Student: The target is a coil containing protein, and the binder is a nanobody.

Target: MATEIKGESMIKVDLQKAKALAHGVRRAKRTEKFAPLDIKATIPGEAVEAENQRQVIRETDQAAQLLIDDAVDVDELKQTLNSL

Starting design: EVQLVESGGGLVQPGGSLRLSCAASGFTLIAAFLYWVRQAPGKGLEWVSEITALTGRTKYPQSVRGRFTISRDNAKNTLYLQMNSLRPEDTAVYYCAKLKSIAKRRAPDPDDLVRGQGTLVTVSS

Here is the predicted structure of the unmutated complex.
């Protein structure tokens, strides 16, 4: 009991830290994807497609945020980040 | 508005194959948890495949594992179900479905899903 509880606690601490790091990576990838589209959104003739692509990025980022929060192990975090 | 439109059903002989399509609109396909479910005559809904948001991992119940394959084409916003080695017990109306909330992804019930009108698959000699 005590040994299993201690091991379980260490795994939970590692996972919480991994989630925080994963959110940092998620936000950095979102920023990189938005940057060129923010510019195109100011250009007549390109704005509509740029807004459509920004919406896809928003939905993808929202799904990634929820999957990271709900992850049960580091493998799930890695898979989510690799899909971005 | 979320819309799901199934197609590709029909009559097929036992041992045959069929590919179902699901045209999706009103949401980004890669960002959603997606399913195929089926309803045989006189029975309730049965889950037959899942593909996860983003990562695209797939899951199948034992009844169809090795015979059915779910896939998606994100560019066409279309979900597919490839059905091989079909059996008479696979006869059902097949529905494409989207999970309403990712929070329910581990134990969804029928009320957690948005589904289309369905497409009939009949497996018979």
């Amino acid at each position: 009991m005590a040994t299993e509880i201690k091991g379980e606690s260490m795994i939970k601490v590692d996972l919480q830290k991994a989630k925080a790091l994963a959110h940092g990576v998620r936000r950095a990838k979102r920023t990189e994807k938005f940057a060129p589209l923010d510019i195109k959104a100011t250009i007549p003739g390109e704005a509509v497609e740029a807004e459509n692509q920004r919406q896809v990025i928003r939905e993808t980022d929202q799904a990634a945020q929820l999957l990271i929060d709900d992850a049960v192990d580091v493998d799930e975090l890695k898979q989510t980040l690799n899909s971005l | 508005e979320v819309q799901l439109v199934e197609s590709g059903g029909g009559l097929v002989q036992p041992g045959g194959s069929l590919r179902l399509s699901c045209a999706a609109s009103g949401f980004t396909l890669i960002a959603a948890f997606l399913y195929w479910v089926r309803q045989a005559p006189g029975k309730g809904l049965e889950w037959v495949s899942e593909i996860t948001a983003l990562t695209g991992r797939t899951k199948y119940p034992q009844s169809v594992r090795g015979r059915f394959t779910i896939s998606r084409d994100n560019a066409k916003n279309t979900l597919y179900l490839q059905m091989n080695s079909l059996r008479p017990e696979d006869t059902a109306v097949y529905y494409c479905a989207k999970l309403k909330s990712i929070a329910k992804r581990r134990a969804p019930d029928p009320d957690d899903l948005v589904r289309g009108q369905g497409t009939l698959v009949t497996v018979s000699s």

How do they fit together?

Tutor: All structures and binding changes here are computed from predicted interfaces, not measured. Numbering is sequential along each chain, not by antibody convention.

The nanobody sits on a mostly helical surface. In CDR1, Thr28 hydrogen-bonds to target Glu59, Ala31 rests against that glutamate, and Phe33 meets target Leu67. In CDR2, Leu54 covers target Thr60, Ala63, Ala64 and Leu67, while Thr55 and Arg57 reach target Gln79. In CDR3, Ile102 lies against target Ala63 and Leu66, and Arg105 and Arg106 form salt bridges with target Asp70.

Student: What does p.Thr28Tyr + p.Ala31Tyr + p.Ala53Leu do?

Tutor: It underperforms the start in silico. Binder Tyr31 hydrogen-bonds to target Thr60, and Leu53 settles against target Ala63 and Leu67, but Tyr28 loses threonine's hydrogen bonds to target Glu59. No single mutation can be blamed, and the start remains the working design.

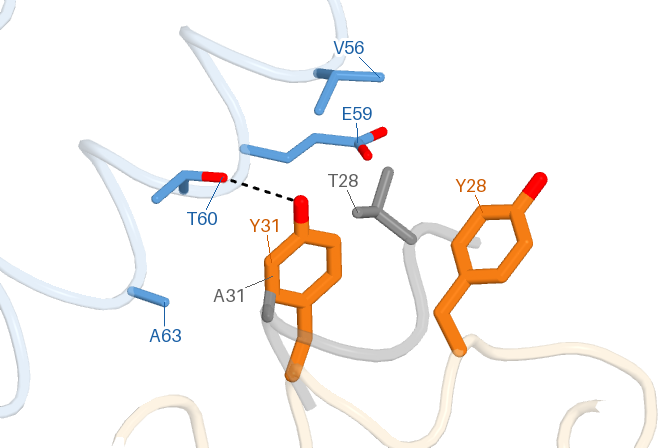
Mutations p.Thr28Tyr + p.Ala31Tyr, with old side chains gray, new ones orange, and target Val56, Glu59, Thr60 and Ala63 blue. These views use one predicted model apiece and draw its polar contacts as dashes; a bond that most other predictions lack is treated as absent in the text.

Student: And p.Arg105Tyr?

Tutor: This is predicted to bind better and becomes the working design. Arginine's salt bridge to target Asp70 goes, but tyrosine lies against both Leu67 and Asp70. A broad ring may suit this partly hydrophobic patch better than a flexible, charged chain.

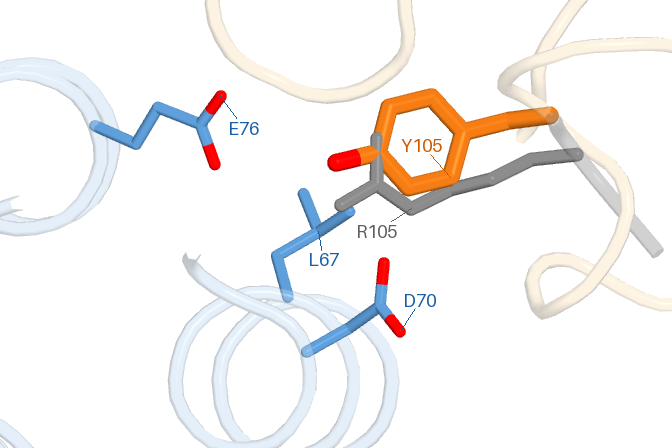
Mutation p.Arg105Tyr beside target Leu67, Asp70 and Glu76.

Student: How about p.Ser101Asp + p.Arg106Lys + p.Asp109Thr?

Tutor: The combination is predicted to stabilize the complex, and all three carry forward. Binder Lys106 keeps the salt bridge to target Asp70 and presses against it, giving up arginine's hydrogen bond to that backbone and its bridge to target Glu76. Binder Phe33 and Tyr105 gain contact with target Leu66. Positions 101 and 109 have no lasting target contact before or after, and the credit cannot be divided.

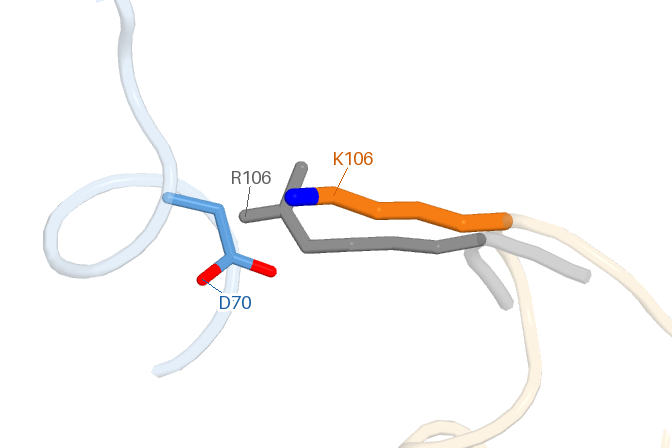
Mutation p.Arg106Lys near target Asp70, with the old binder overlaid on the new pose.

Student: What happens with p.Ala107Tyr?

Tutor: It is predicted to be tolerated, without gain, so alanine stays. Neither side chain engages the target consistently, which may be why the ring matters little.

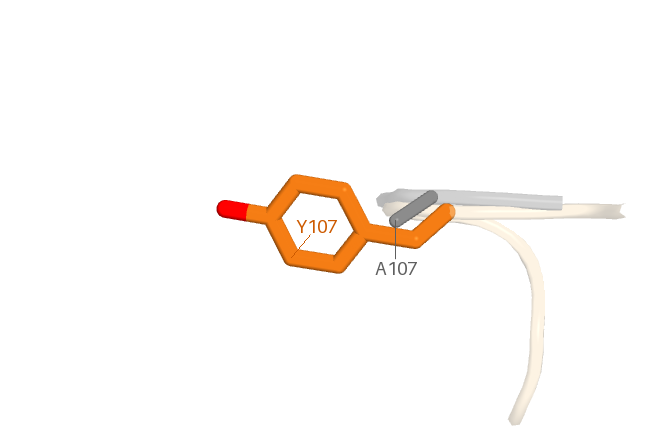
Mutation p.Ala107Tyr, with no target residue close enough to draw.

Student: And p.Ala31Met?

Tutor: That is predicted to destabilize the complex severely. Alanine sat against target Glu59, whereas methionine only grazes Val56, Glu59 and Thr60, and binder Thr28 loses its hold on Glu59. The longer chain probably pushes CDR1 out of place.

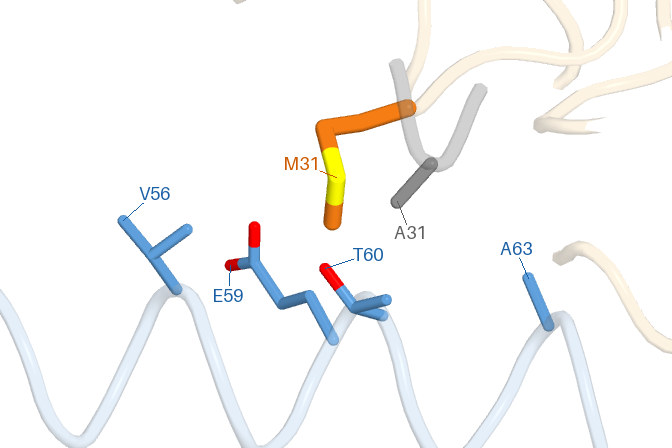
Mutation p.Ala31Met among target Val56, Glu59, Thr60 and Ala63.

Student: How does p.Thr52Ile fare?

Tutor: It is superior by the score and joins the working design. Both side chains meet target Leu67, but isoleucine is wholly nonpolar, plausibly a better partner for leucine. Binder Leu54 trades Leu67 for target Ser83 and Leu84, adding a backbone hydrogen bond to Ser83, while binder Thr28 loses its backbone bond to target Glu59.

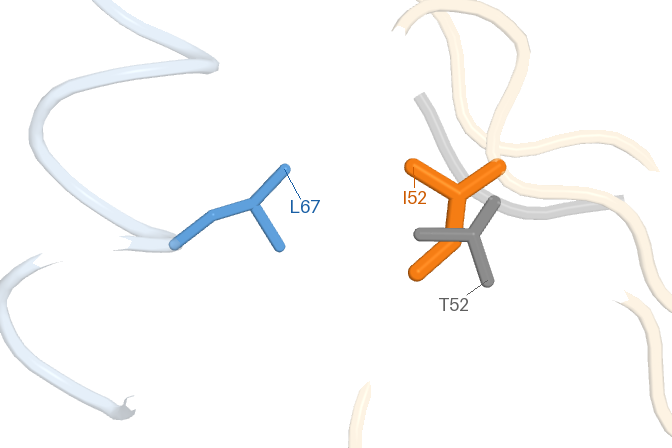
Mutation p.Thr52Ile next to target Leu67.

Student: What about p.Thr55Tyr?

Tutor: This variant is predicted to bind far worse. Threonine only brushed target Leu67, Gln79, Thr80 and Ser83. Tyrosine presses on the first three, and binder Leu54 slips from target Leu84 back to Leu67. The ring may gain its contacts at its neighbor's expense.

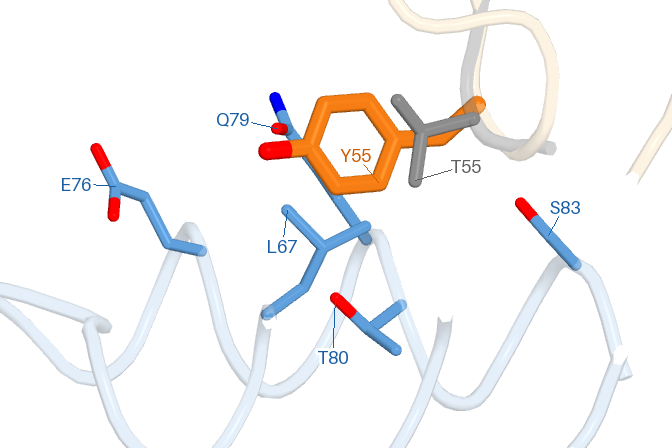
Mutation p.Thr55Tyr with target Leu67, Glu76, Gln79, Thr80 and Ser83.

Student: And p.Leu54Ile?

Tutor: It is inferior by the score. Leucine spanned target Ala63, Ala64, Ser83 and Leu84, while isoleucine rests on Thr60 instead, without the backbone bond to Ser83. Both are hydrophobic and equal in size, so the position of the branch seems to matter.

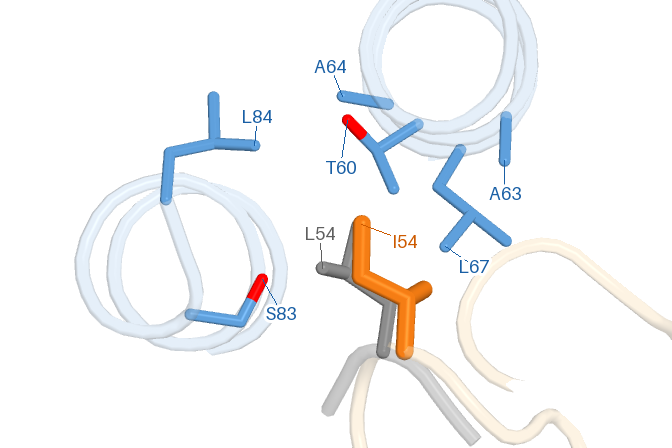
Mutation p.Leu54Ile near target Thr60, Ala63, Ala64, Ser83 and Leu84.

Student: What does p.Leu54Gln give?

Tutor: Glutamine also underperforms in silico. It hydrogen-bonds to target Ser83 and the Thr60 backbone, but leucine's broad packing disappears, as does binder Arg57's hydrogen bond to target Gln79. Polar bonds apparently cannot replace leucine's fit.

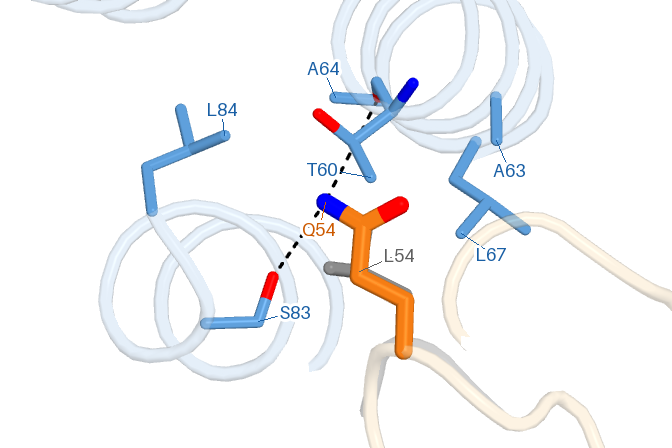
Mutation p.Leu54Gln amid target Thr60, Ala63, Ala64, Ser83 and Leu84.

Student: How about p.Ala31Tyr alone?

Tutor: It is predicted to be highly damaging. Tyrosine leaves target Glu59 for Thr60, Ala63 and Ser83, hydrogen-bonding to the last, and the nanobody shifts. Binder Thr28 loses target Val56 and its bond to Glu59, and binder Ile52 loses target Leu67. As with methionine, there seems to be too little room.

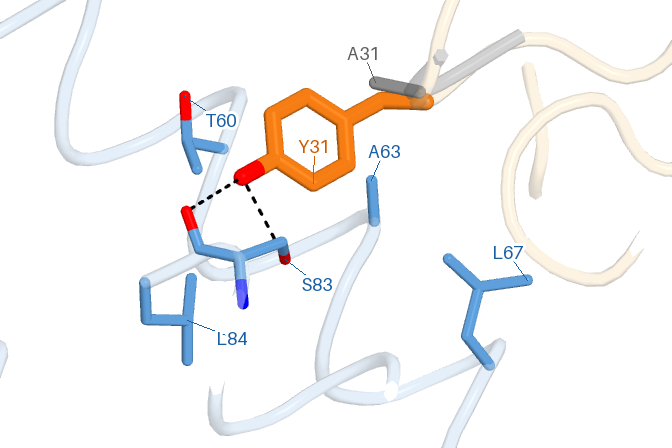
Mutation p.Ala31Tyr near target Thr60, Ala63 and Ser83, with the old binder overlaid on the new pose.

Student: And p.Ala103Gly?

Tutor: It is about level by the score and is not kept. Either residue only skims target Leu66, so the methyl group probably contributes little.

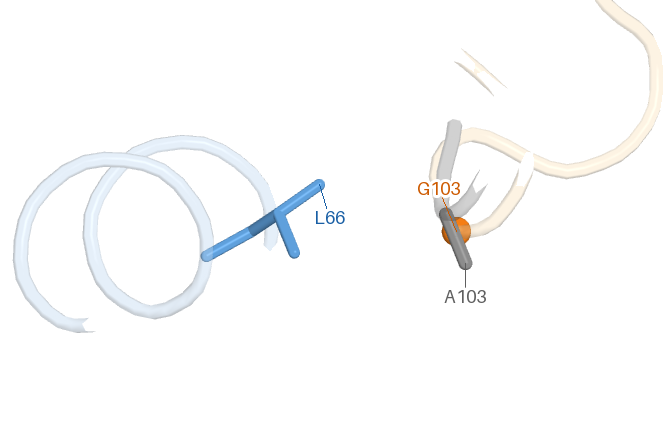
Mutation p.Ala103Gly beside target Leu66.

Student: What comes of p.Phe33Ser?

Tutor: The variant is predicted to bind much worse. Phenylalanine lay against target Leu67, but serine finds no stable partner. Binder Ile52 also loses Leu67, and binder Leu54 lets go of target Ser83, suggesting that the ring supports the surrounding hydrophobic cluster.

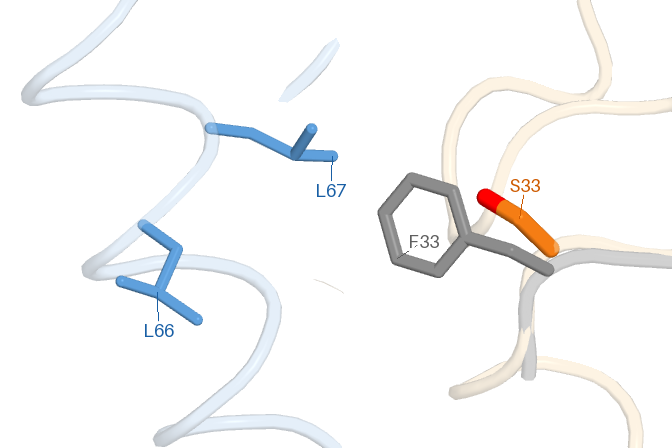
Mutation p.Phe33Ser with target Leu66 and Leu67.

Student: And p.Ala31Thr?

Tutor: It performs about equally in silico, so alanine remains. Threonine keeps the contact with target Glu59, hydrogen-bonds to it and reaches Val56, while binder Thr28 loses its own bond to Glu59. A small side chain appears to fit, with gains and losses perhaps cancelling.

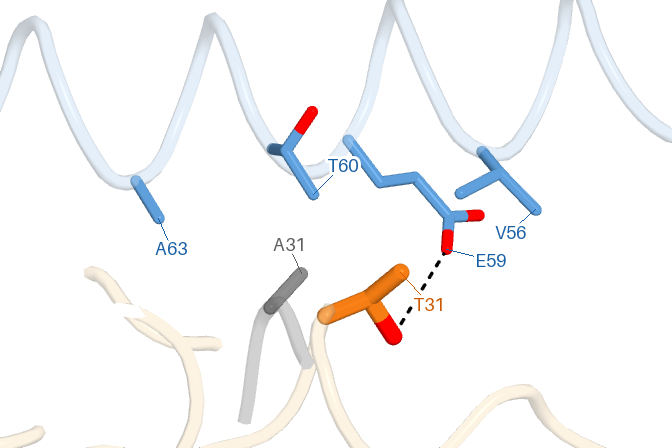
Mutation p.Ala31Thr near target Val56, Glu59, Thr60 and Ala63.

Student: How does p.Ile30Val + p.Phe33Leu + p.Tyr105Gly compare?

Tutor: It is far inferior by the score. Binder Val30 grazes target Thr60 as isoleucine did, but Leu33 loses target Leu67. Gly105 gives up tyrosine's contacts with target Leu66 and Asp70, including a hydrogen bond, and binder Lys106 loses its salt bridge. Removing both rings is a likely cause, though their shares are unknown.

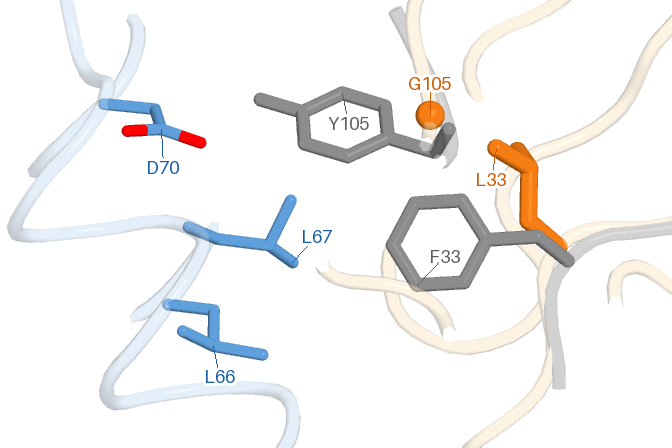
Mutations p.Phe33Leu + p.Tyr105Gly with target Leu66, Leu67 and Asp70.

Student: What about p.Thr28Leu + p.Ile30Phe + p.Thr55His?

Tutor: Together they are predicted to destabilize the complex greatly. Binder Leu28 lacks the hydroxyl that bonded to target Glu59. Binder Phe30 reaches target Ser83 and binder His55 leans on target Gln79 and Thr80, while binder Leu54 loses Ser83 and Leu84. Crowding is plausible, but no mutation is isolated.

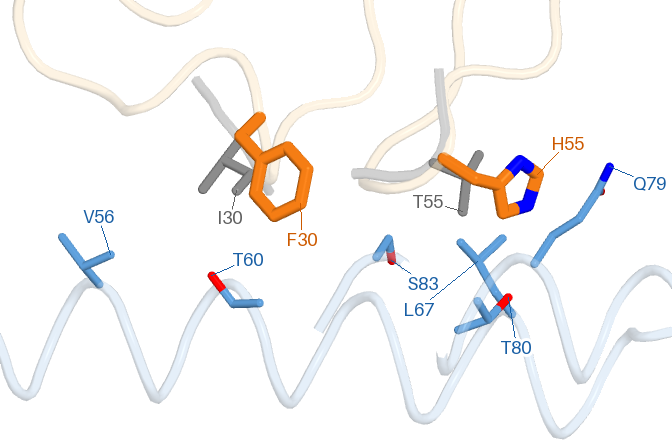
Mutations p.Ile30Phe + p.Thr55His near target Thr60, Gln79, Thr80 and Ser83.

Student: And p.Ile102Glu?

Tutor: It is predicted to be damaging. Isoleucine covered target Ala63 and Leu66, whereas glutamate holds neither, and binder Lys106 loses its bridge to target Asp70. A charged group is probably ill suited to this nonpolar patch.

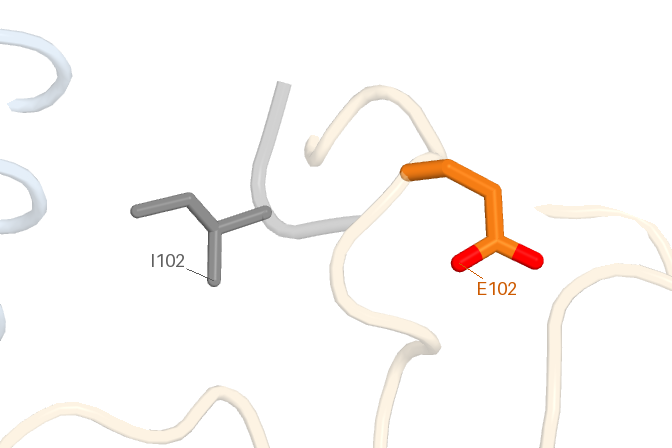
Mutation p.Ile102Glu, with the old binder overlaid on the new pose and no target residue close enough to draw.

Student: Which design ranks highest overall?

Tutor: The one carrying p.Thr52Ile + p.Ser101Asp + p.Arg105Tyr + p.Arg106Lys + p.Asp109Thr. It is predicted to bind far better than the start, with a confidently modelled interface.

Its sequence: EVQLVESGGGLVQPGGSLRLSCAASGFTLIAAFLYWVRQAPGKGLEWVSEIIALTGRTKYPQSVRGRFTISRDNAKNTLYLQMNSLRPEDTAVYYCAKLKDIAKYKAPTPDDLVRGQGTLVTVSS

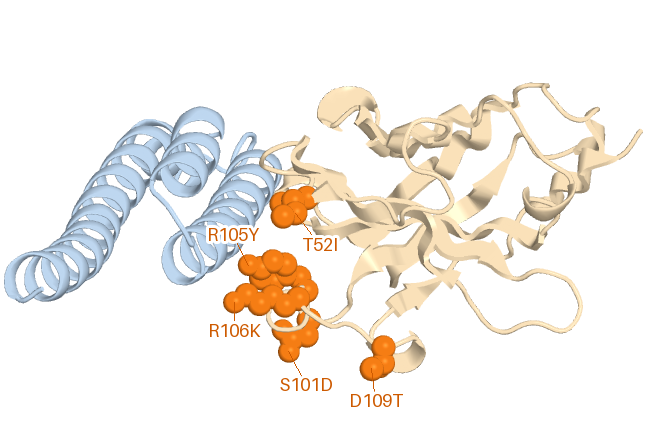
The final complex, with the target pale blue, the binder pale orange and side chains that differ from the start as orange spheres.

Student: So what does this target want from a binder?

Tutor: The predictions favor a hydrophobic center: binder Phe33 and Ile52 on target Leu67, Ile102 on target Ala63 and Leu66, and Leu54 stretching from target Ala63 and Ala64 to Ser83 and Leu84. Around target Asp70, they favor an aromatic Tyr105 beside a positive Lys106. Polar contacts complete the rim, with binder Thr28 bonding to target Glu59 and binder Arg57 to target Glu76 and Gln79.

They also favor keeping binder positions 31 and 55 small. They disfavor removing the ring at 33, swapping Leu54 for isoleucine or glutamine, and placing a negative charge at 102. Added bulk tends to rank lower when its new contacts displace existing ones.